# Fitting a nanobody to a Nocardia NIPSNAP protein

An arginine projects from a helix in the middle of this site, offering a positive tip for charge pairing and a long stem for packing. A glutamate and a lysine share its helix, and a nearby strand carries another arginine. The target is a NIPSNAP family protein from Nocardia, possibly one domain of it, and the binder is a 120-residue nanobody. All structures here are computer models, and all effects on binding are predicted from them rather than measured.

Target sequence: MITCVVEYVIDPAKIEAFEQFGRRWMELVQRHGGVHHGYFLPGEGASDKAMALFSFDSLSAYEQYRKLFGVDPDFIAADRIRDESGCVLRYDRTFMRPMLPDQD

Starting nanobody: QVQLQESGGGLVQAGGSLRLSCAASGSISNFLYRGWYRQAPGKQRELVAAIMSSGATAYANSVKGRFTISRDNAANTVYLQMNSLKPEDTAVYYCNVDLLTRGGTVRNYWGQGTQVTVSS

This is the structural model for those sequences.
Amino acid sequence: MITCVVEYVIDPAKIEAFEQFGRRWMELVQRHGGVHHGYFLPGEGASDKAMALFSFDSLSAYEQYRKLFGVDPDFIAADRIRDESGCVLRYDRTFMRPMLPDQD
Amino acid sequence: QVQLQESGGGLVQAGGSLRLSCAASGSISNFLYRGWYRQAPGKQRELVAAIMSSGATAYANSVKGRFTISRDNAANTVYLQMNSLKPEDTAVYYCNVDLLTRGGTVRNYWGQGTQVTVSS
Repeated sequence: MITCVVEYVIDPAKIEAFEQFGRRWMELVQRHGGVHHGYFLPGEGASDKAMALFSFDSLSAYEQYRKLFGVDPDFIAADRIRDESGCVLRYDRTFMRPMLPDQD
Repeated sequence: QVQLQESGGGLVQAGGSLRLSCAASGSISNFLYRGWYRQAPGKQRELVAAIMSSGATAYANSVKGRFTISRDNAANTVYLQMNSLKPEDTAVYYCNVDLLTRGGTVRNYWGQGTQVTVSS
């Protein structure tokens, strides 16, 4: 299992658009073989930092999800929220090995 | 630290062909993703074609059957063969790559773009 850690720099004036983008993206990850661990929005401190974490069984599983970007209508619609609002200024991705709490 | 060199653009008549190349240089680890995007005047940048590290490909519906993405991993180069070109394919074409580093960080790079103009 691998976890993709996405670190965002967002426009704080467009937080509602970013929330809509995140809600759509959580659904897309879950629908396409991933487990989304949530979006983490600005609370105390910097107003422009956000984070999202999601996992796939392997890089191969991630690739099946990744190839839908710009092709699948639902991915295109979610990207449009981001692109038209300008809510995401930049982002970085890091693949990490998860150590998550037990489910029981 | 990674440079992308795009080439192969130009002016071509409708129905013609072009092959775009994107060569990567510098400290290369592993290509997770290589893609071609295009942007026409007044339009948003859109995906054209992509190839994953596994060799799996994806294409925009508007180019399926006409465009083919391929790679030469020894040369760190990705190609876009564009056949049956239409005036609607006129755009600046950009190479976009994701490199996966040994530390697991994804580094994303964009080329400067190459102009493709298809005359009617």

Residues are numbered sequentially along each chain, not by an antibody scheme. Every swap is in the nanobody and is made on the best design so far.

## The helix and the strand edge

The first design, S54Y/G104P, ranks far worse than the start. S54 in CDR2 hydrogen-bonds to the target's E63, and G104 in CDR3 makes a backbone hydrogen bond with the target's F95. The variant has no reliable placement, perhaps because tyrosine is too long for the serine's role or because proline restricts the backbone and lacks an amide hydrogen.

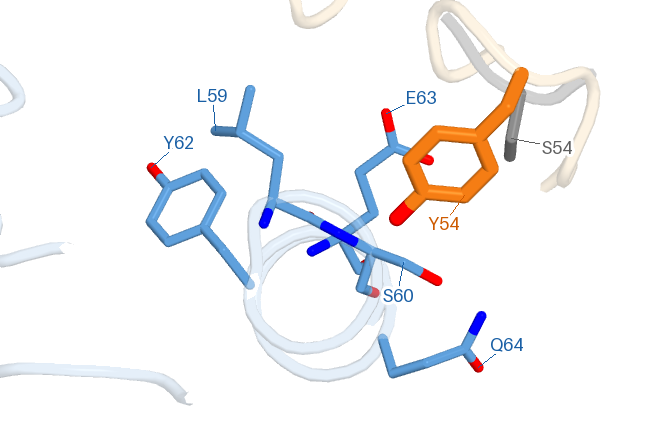
S54Y is laid onto the earlier pose near target L59, Y62 and E63, with the old side chain gray, the new one orange and target residues blue. Here and below, any dashes link polar atoms that lie close in one sampled model; the description keeps to bonds found in a majority of the models.

Y59G/D98V is a far poorer predicted binder. The nanobody's Y59 only grazes target V71, but D98 in CDR3 forms salt bridges with the target's arginines, R66 and R93. Valine offers them no polar partner, which may be why the model cannot settle on a pose.

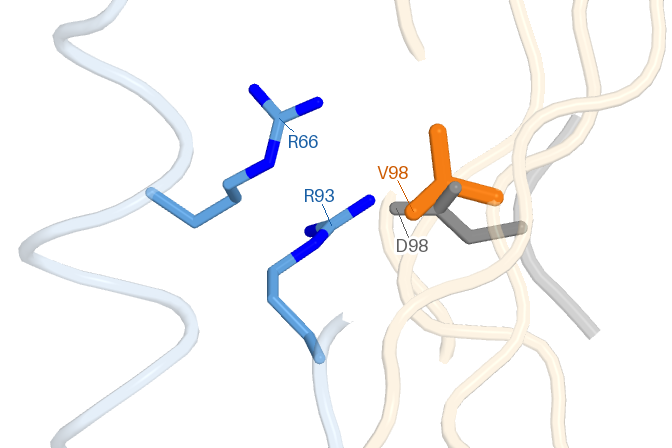
D98V is overlaid on the earlier pose beside target R66 and R93.

With Y33M/M52F, the modelled interface deteriorates sharply. Y33 in CDR1 rests against target R66, while M52 in CDR2 lies across target E63, R66 and K67. Both swaps alter the cover over R66, but without a dependable pose their effects cannot be separated.

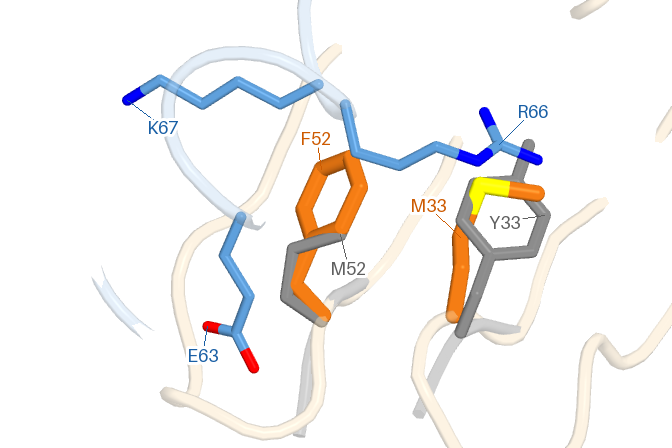
Y33M and M52F appear on the earlier pose with target E63, R66 and K67.

## The hydrophobic patch beside CDR1

L32Q/Y59F ranks far worse, and its docking is uncertain. The nanobody's L32 sits against the target's L59 and F95, a greasy patch that probably suits a polar amide less well. The swap at nanobody position 59 removes only a hydroxyl at the fringe of the interface.

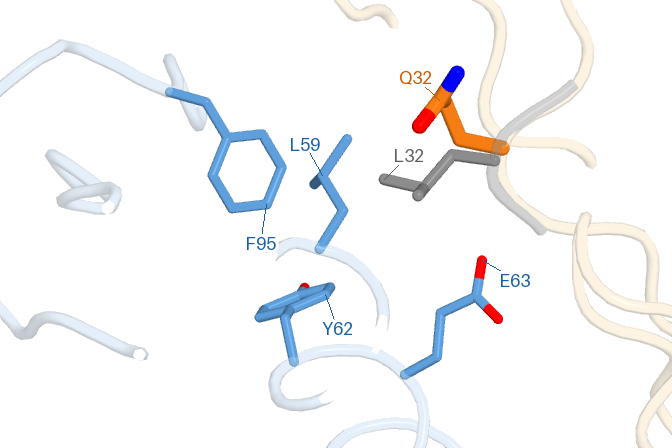
L32Q is laid onto the earlier pose near target L59, Y62, E63 and F95.

L32D/N108D also ranks far below the start, with no clear pose. Aspartate would bring a charge to the same patch, where shedding water is costly. That could outweigh any attraction at position 108 in CDR3, where the asparagine just brushes target R93.

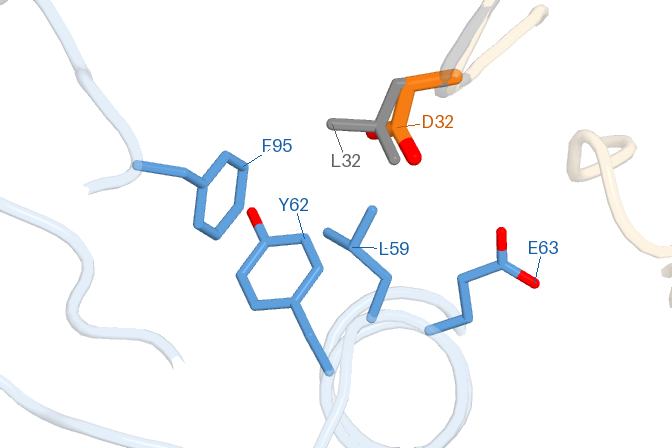
L32D is overlaid on the earlier pose near target L59, Y62, E63 and F95.

## CDR2 across the helix

M52L/G104R is a much poorer predicted binder and finds no convincing placement. Leucine branches earlier than methionine and may lie less well along target E63, R66 and K67. Arginine at 104 replaces a flexible glycine and adds positive charge near an already basic site.

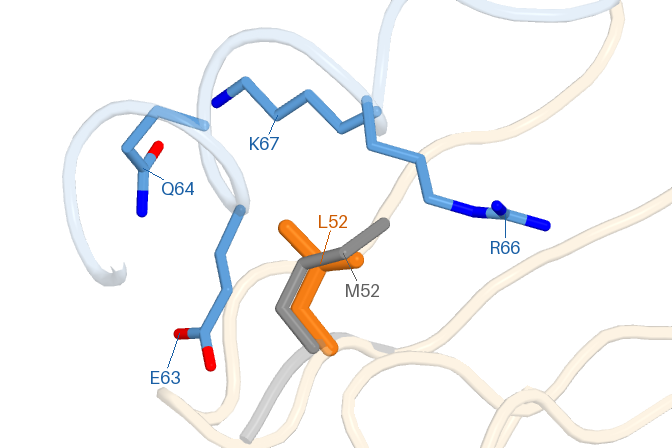
M52L is shown with target E63, Q64, R66 and K67.

For M52S/A58Y, the modelled interface deteriorates badly and the pose is unresolved. Serine gives up most of the methionine's packing surface. Tyrosine, meanwhile, may crowd the spot where the nanobody's small A58 meets target K67.

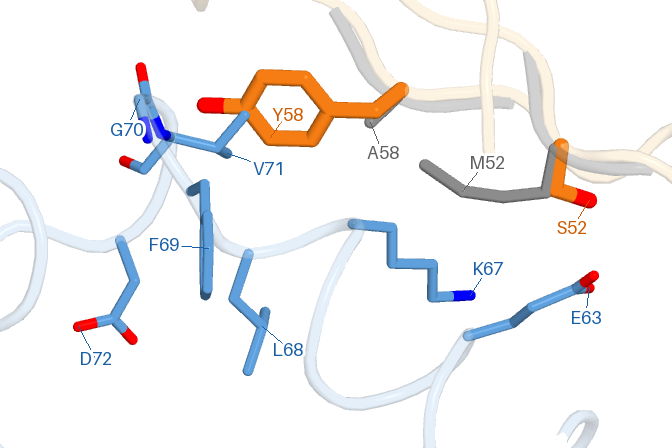
M52S and A58Y are laid onto the earlier pose beside target E63, K67 and the stretch from L68 to D72.

M52F/A56S ranks better and becomes the best design so far. F52 covers target E63, R66 and K67 as methionine did, and its flat ring plausibly suits their long stems. S56 hydrogen-bonds to target K67, where alanine had no steady contact.

The pose also shifts. The nanobody's framework L47 gains a backbone hydrogen bond with target G70 and contact with V71, and its R107 meets target D92. Nanobody L32 and G104 lose their contacts with target F95, and S53 loses its bond to target E63. Since M52F also appeared in the Y33M design, its effect seems to depend on the accompanying swap.

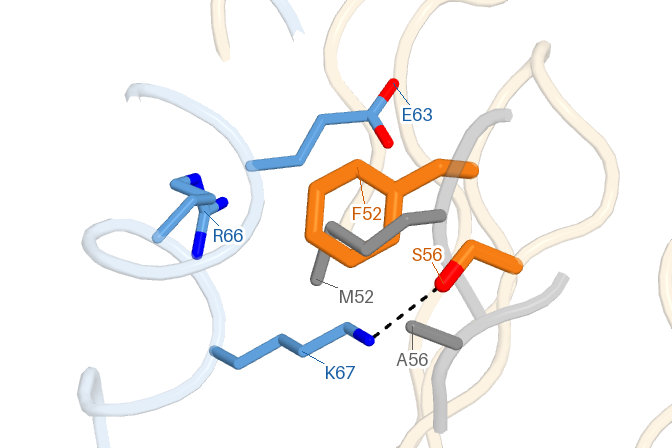
M52F and A56S are shown with target E63, R66 and K67.

S54I/S56G ranks far worse than this new best. It strips out the hydroxyls that bond to target E63 and K67, a likely reason that no trustworthy pose emerges.

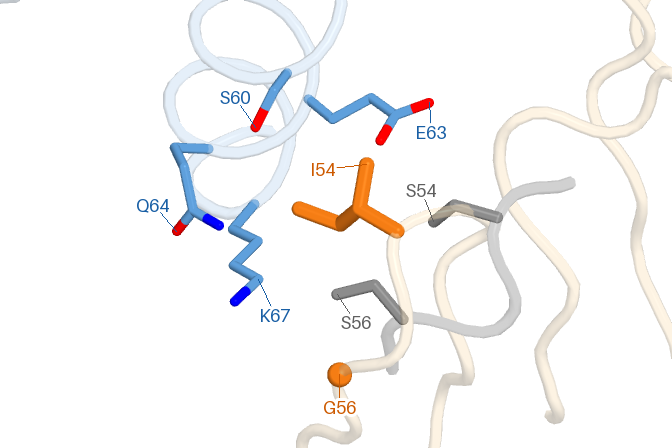
S54I and S56G are shown near target S60, E63, Q64 and K67.

Predicted binding falls steeply with F52R/V106L, and the placement is uncertain. Arginine at 52 could pair with target E63 but would also face the positive R66 and K67. V106 in CDR3 makes a backbone hydrogen bond with target R93 and nestles against R93 and F95, a fit that the longer leucine may disturb.

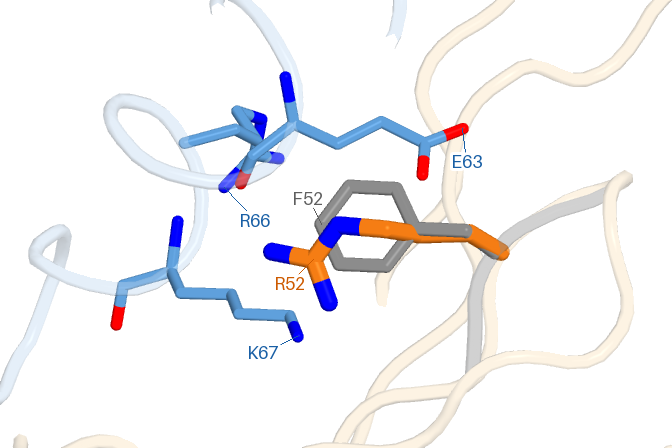
F52R is overlaid on the earlier pose with target E63, R66 and K67.

F52L/D98L is likewise a far poorer predicted binder, without a settled pose. It removes both the ring over the helix and the charge facing target R66 and R93, and either loss could be responsible.

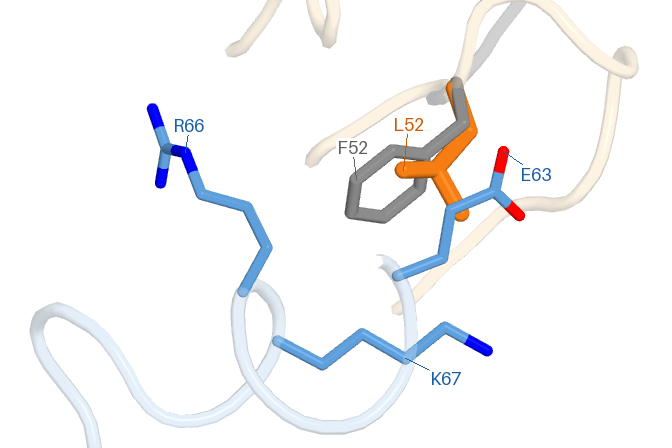
F52L is laid onto the earlier pose with target E63, R66 and K67.

## Around the target's arginines

With Y33E/N108E, the modelled interface improves, making this the best design so far. Y33 lay against target R66, whereas E33 forms a salt bridge with it. N108 had come to rest on target Y91, and E108 now hydrogen-bonds to Y91 and forms a salt bridge with target R93. Matching the arginines' charge is the likely benefit, though neither swap is tested alone.

The pose moves again. The nanobody's S56 switches from target K67 to E63, G104 regains its backbone bond with target F95, and L47 gives up its bond to target G70 and its contact with V71.

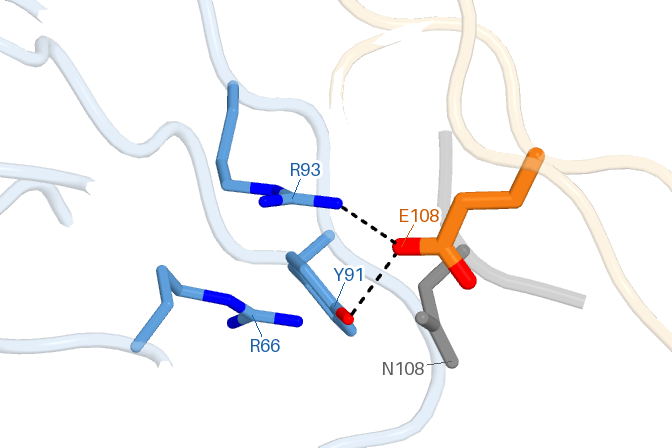
N108E is shown with target R66, Y91 and R93.

V106S/E108I ranks far worse. S106 keeps the backbone bond and packing with target R93 and adds a hydrogen bond to it, but no longer lies against F95. I108 only skims target Y91 and R93. The nanobody's D98 also loses its salt bridge with target R66, while its L32 returns to target F95. The new contacts apparently cannot make up for the lost charge pairing and packing.

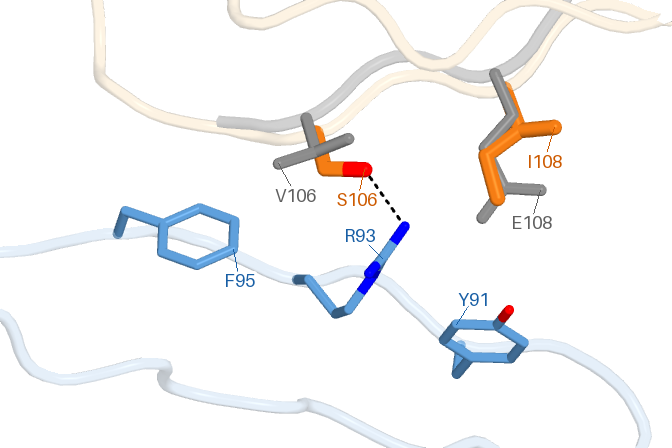
V106S and E108I are shown with target Y91, R93 and F95.

## The K67 flank and the CDR3 strand

The modelled interface deteriorates greatly with F52L/A58G, leaving the pose in doubt. Both swaps take surface away from target K67: leucine is smaller than the ring, and glycine lacks alanine's methyl group.

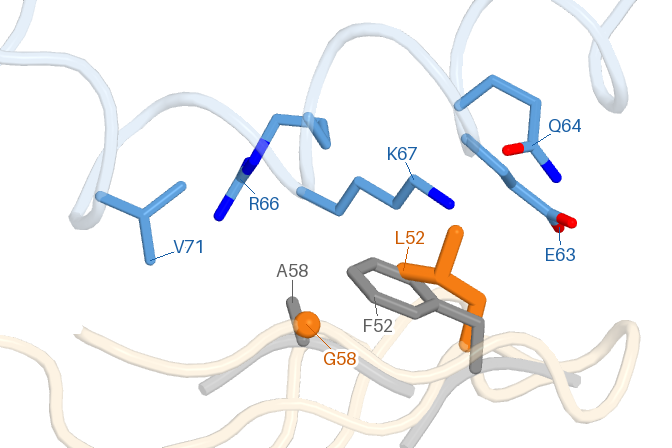
F52L and A58G are shown near target E63, R66, K67 and V71.

A58Q/V106T ranks far lower and cannot be placed reliably. Glutamine may be too large for alanine's spot beside target K67. Threonine keeps valine's shape but brings a hydroxyl to the packing against target R93 and F95.

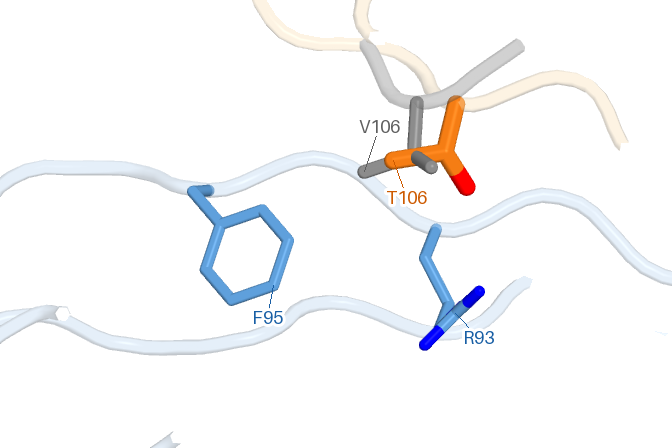
V106T is shown with target R93 and F95.

Y59F/D98N ranks about the same, so it is not carried forward. The nanobody's F59 grazes target V71 just as tyrosine did. N98 trades the salt bridges with target R66 and R93 for a hydrogen bond to R93. A neutral polar group therefore seems enough here, perhaps because E33 and E108 now supply the charge. The tolerance of Y59F also suggests that L32Q was the costly swap in their earlier pairing.

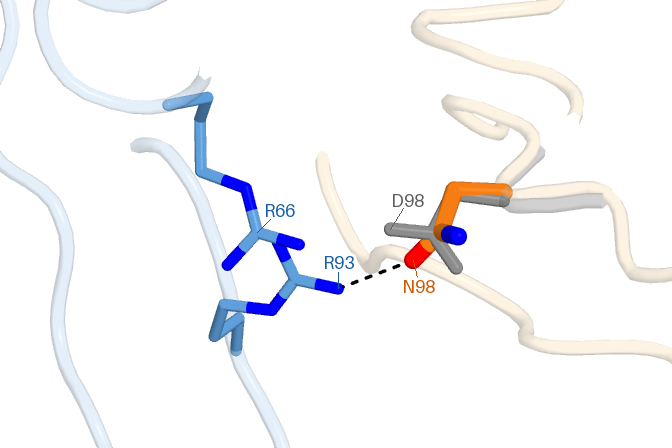
D98N is shown with target R66 and R93.

A58D/T105Y is a far poorer predicted binder, with no credible pose. Aspartate might be expected to attract target K67, but it replaces a small nonpolar contact with a charge. Tyrosine replaces the nanobody's T105, which hydrogen-bonds to target T94. Which change matters more is unclear.

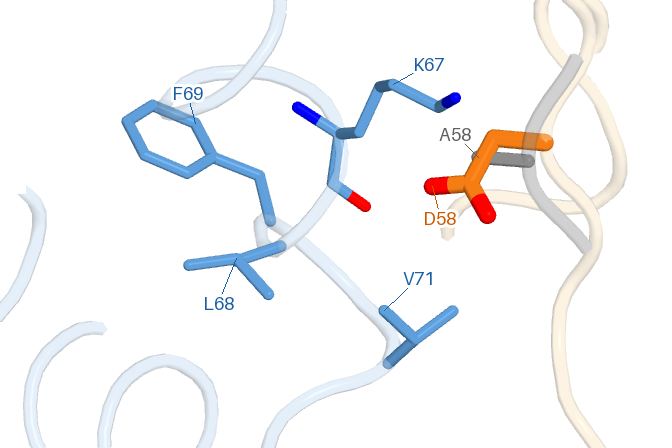
A58D is shown near target K67, L68, F69 and V71.

## The whole interface

The best design overall carries Y33E/M52F/A56S/N108E. It ranks far better than the start, and its predicted interface is moderately confident.

Final nanobody: QVQLQESGGGLVQAGGSLRLSCAASGSISNFLERGWYRQAPGKQRELVAAIFSSGSTAYANSVKGRFTISRDNAANTVYLQMNSLKPEDTAVYYCNVDLLTRGGTVREYWGQGTQVTVSS

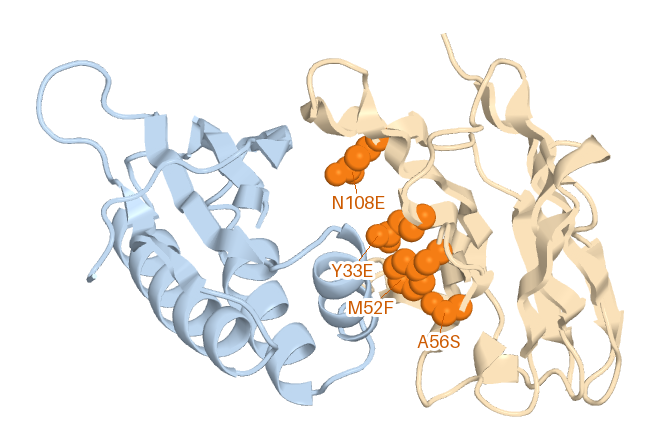
The final complex shows the target in pale blue and the nanobody in pale orange, with side chains that differ from the start as orange spheres.

Because the swaps come in pairs, the preferences at single positions are inferences. The predictions favor glutamates at nanobody positions 33 and 108, facing target R66 and R93, with a polar aspartate or asparagine at 98. On the helix, they favor phenylalanine at 52 across target E63, R66 and K67, serines at 54 and 56 for hydrogen bonding to E63, and alanine at 58 against K67. Along the strand, they favor keeping the nanobody's G104, T105 and V106, which bond to target F95, T94 and R93, with the valine adding nonpolar packing.

They disfavor designs with hydrophobic side chains at 98 or 108, with leucine, serine or arginine at 52, or with glutamine or aspartate at 32. Every design that changes position 58 or 104 to 106 also ranks far worse, so those residues are best kept.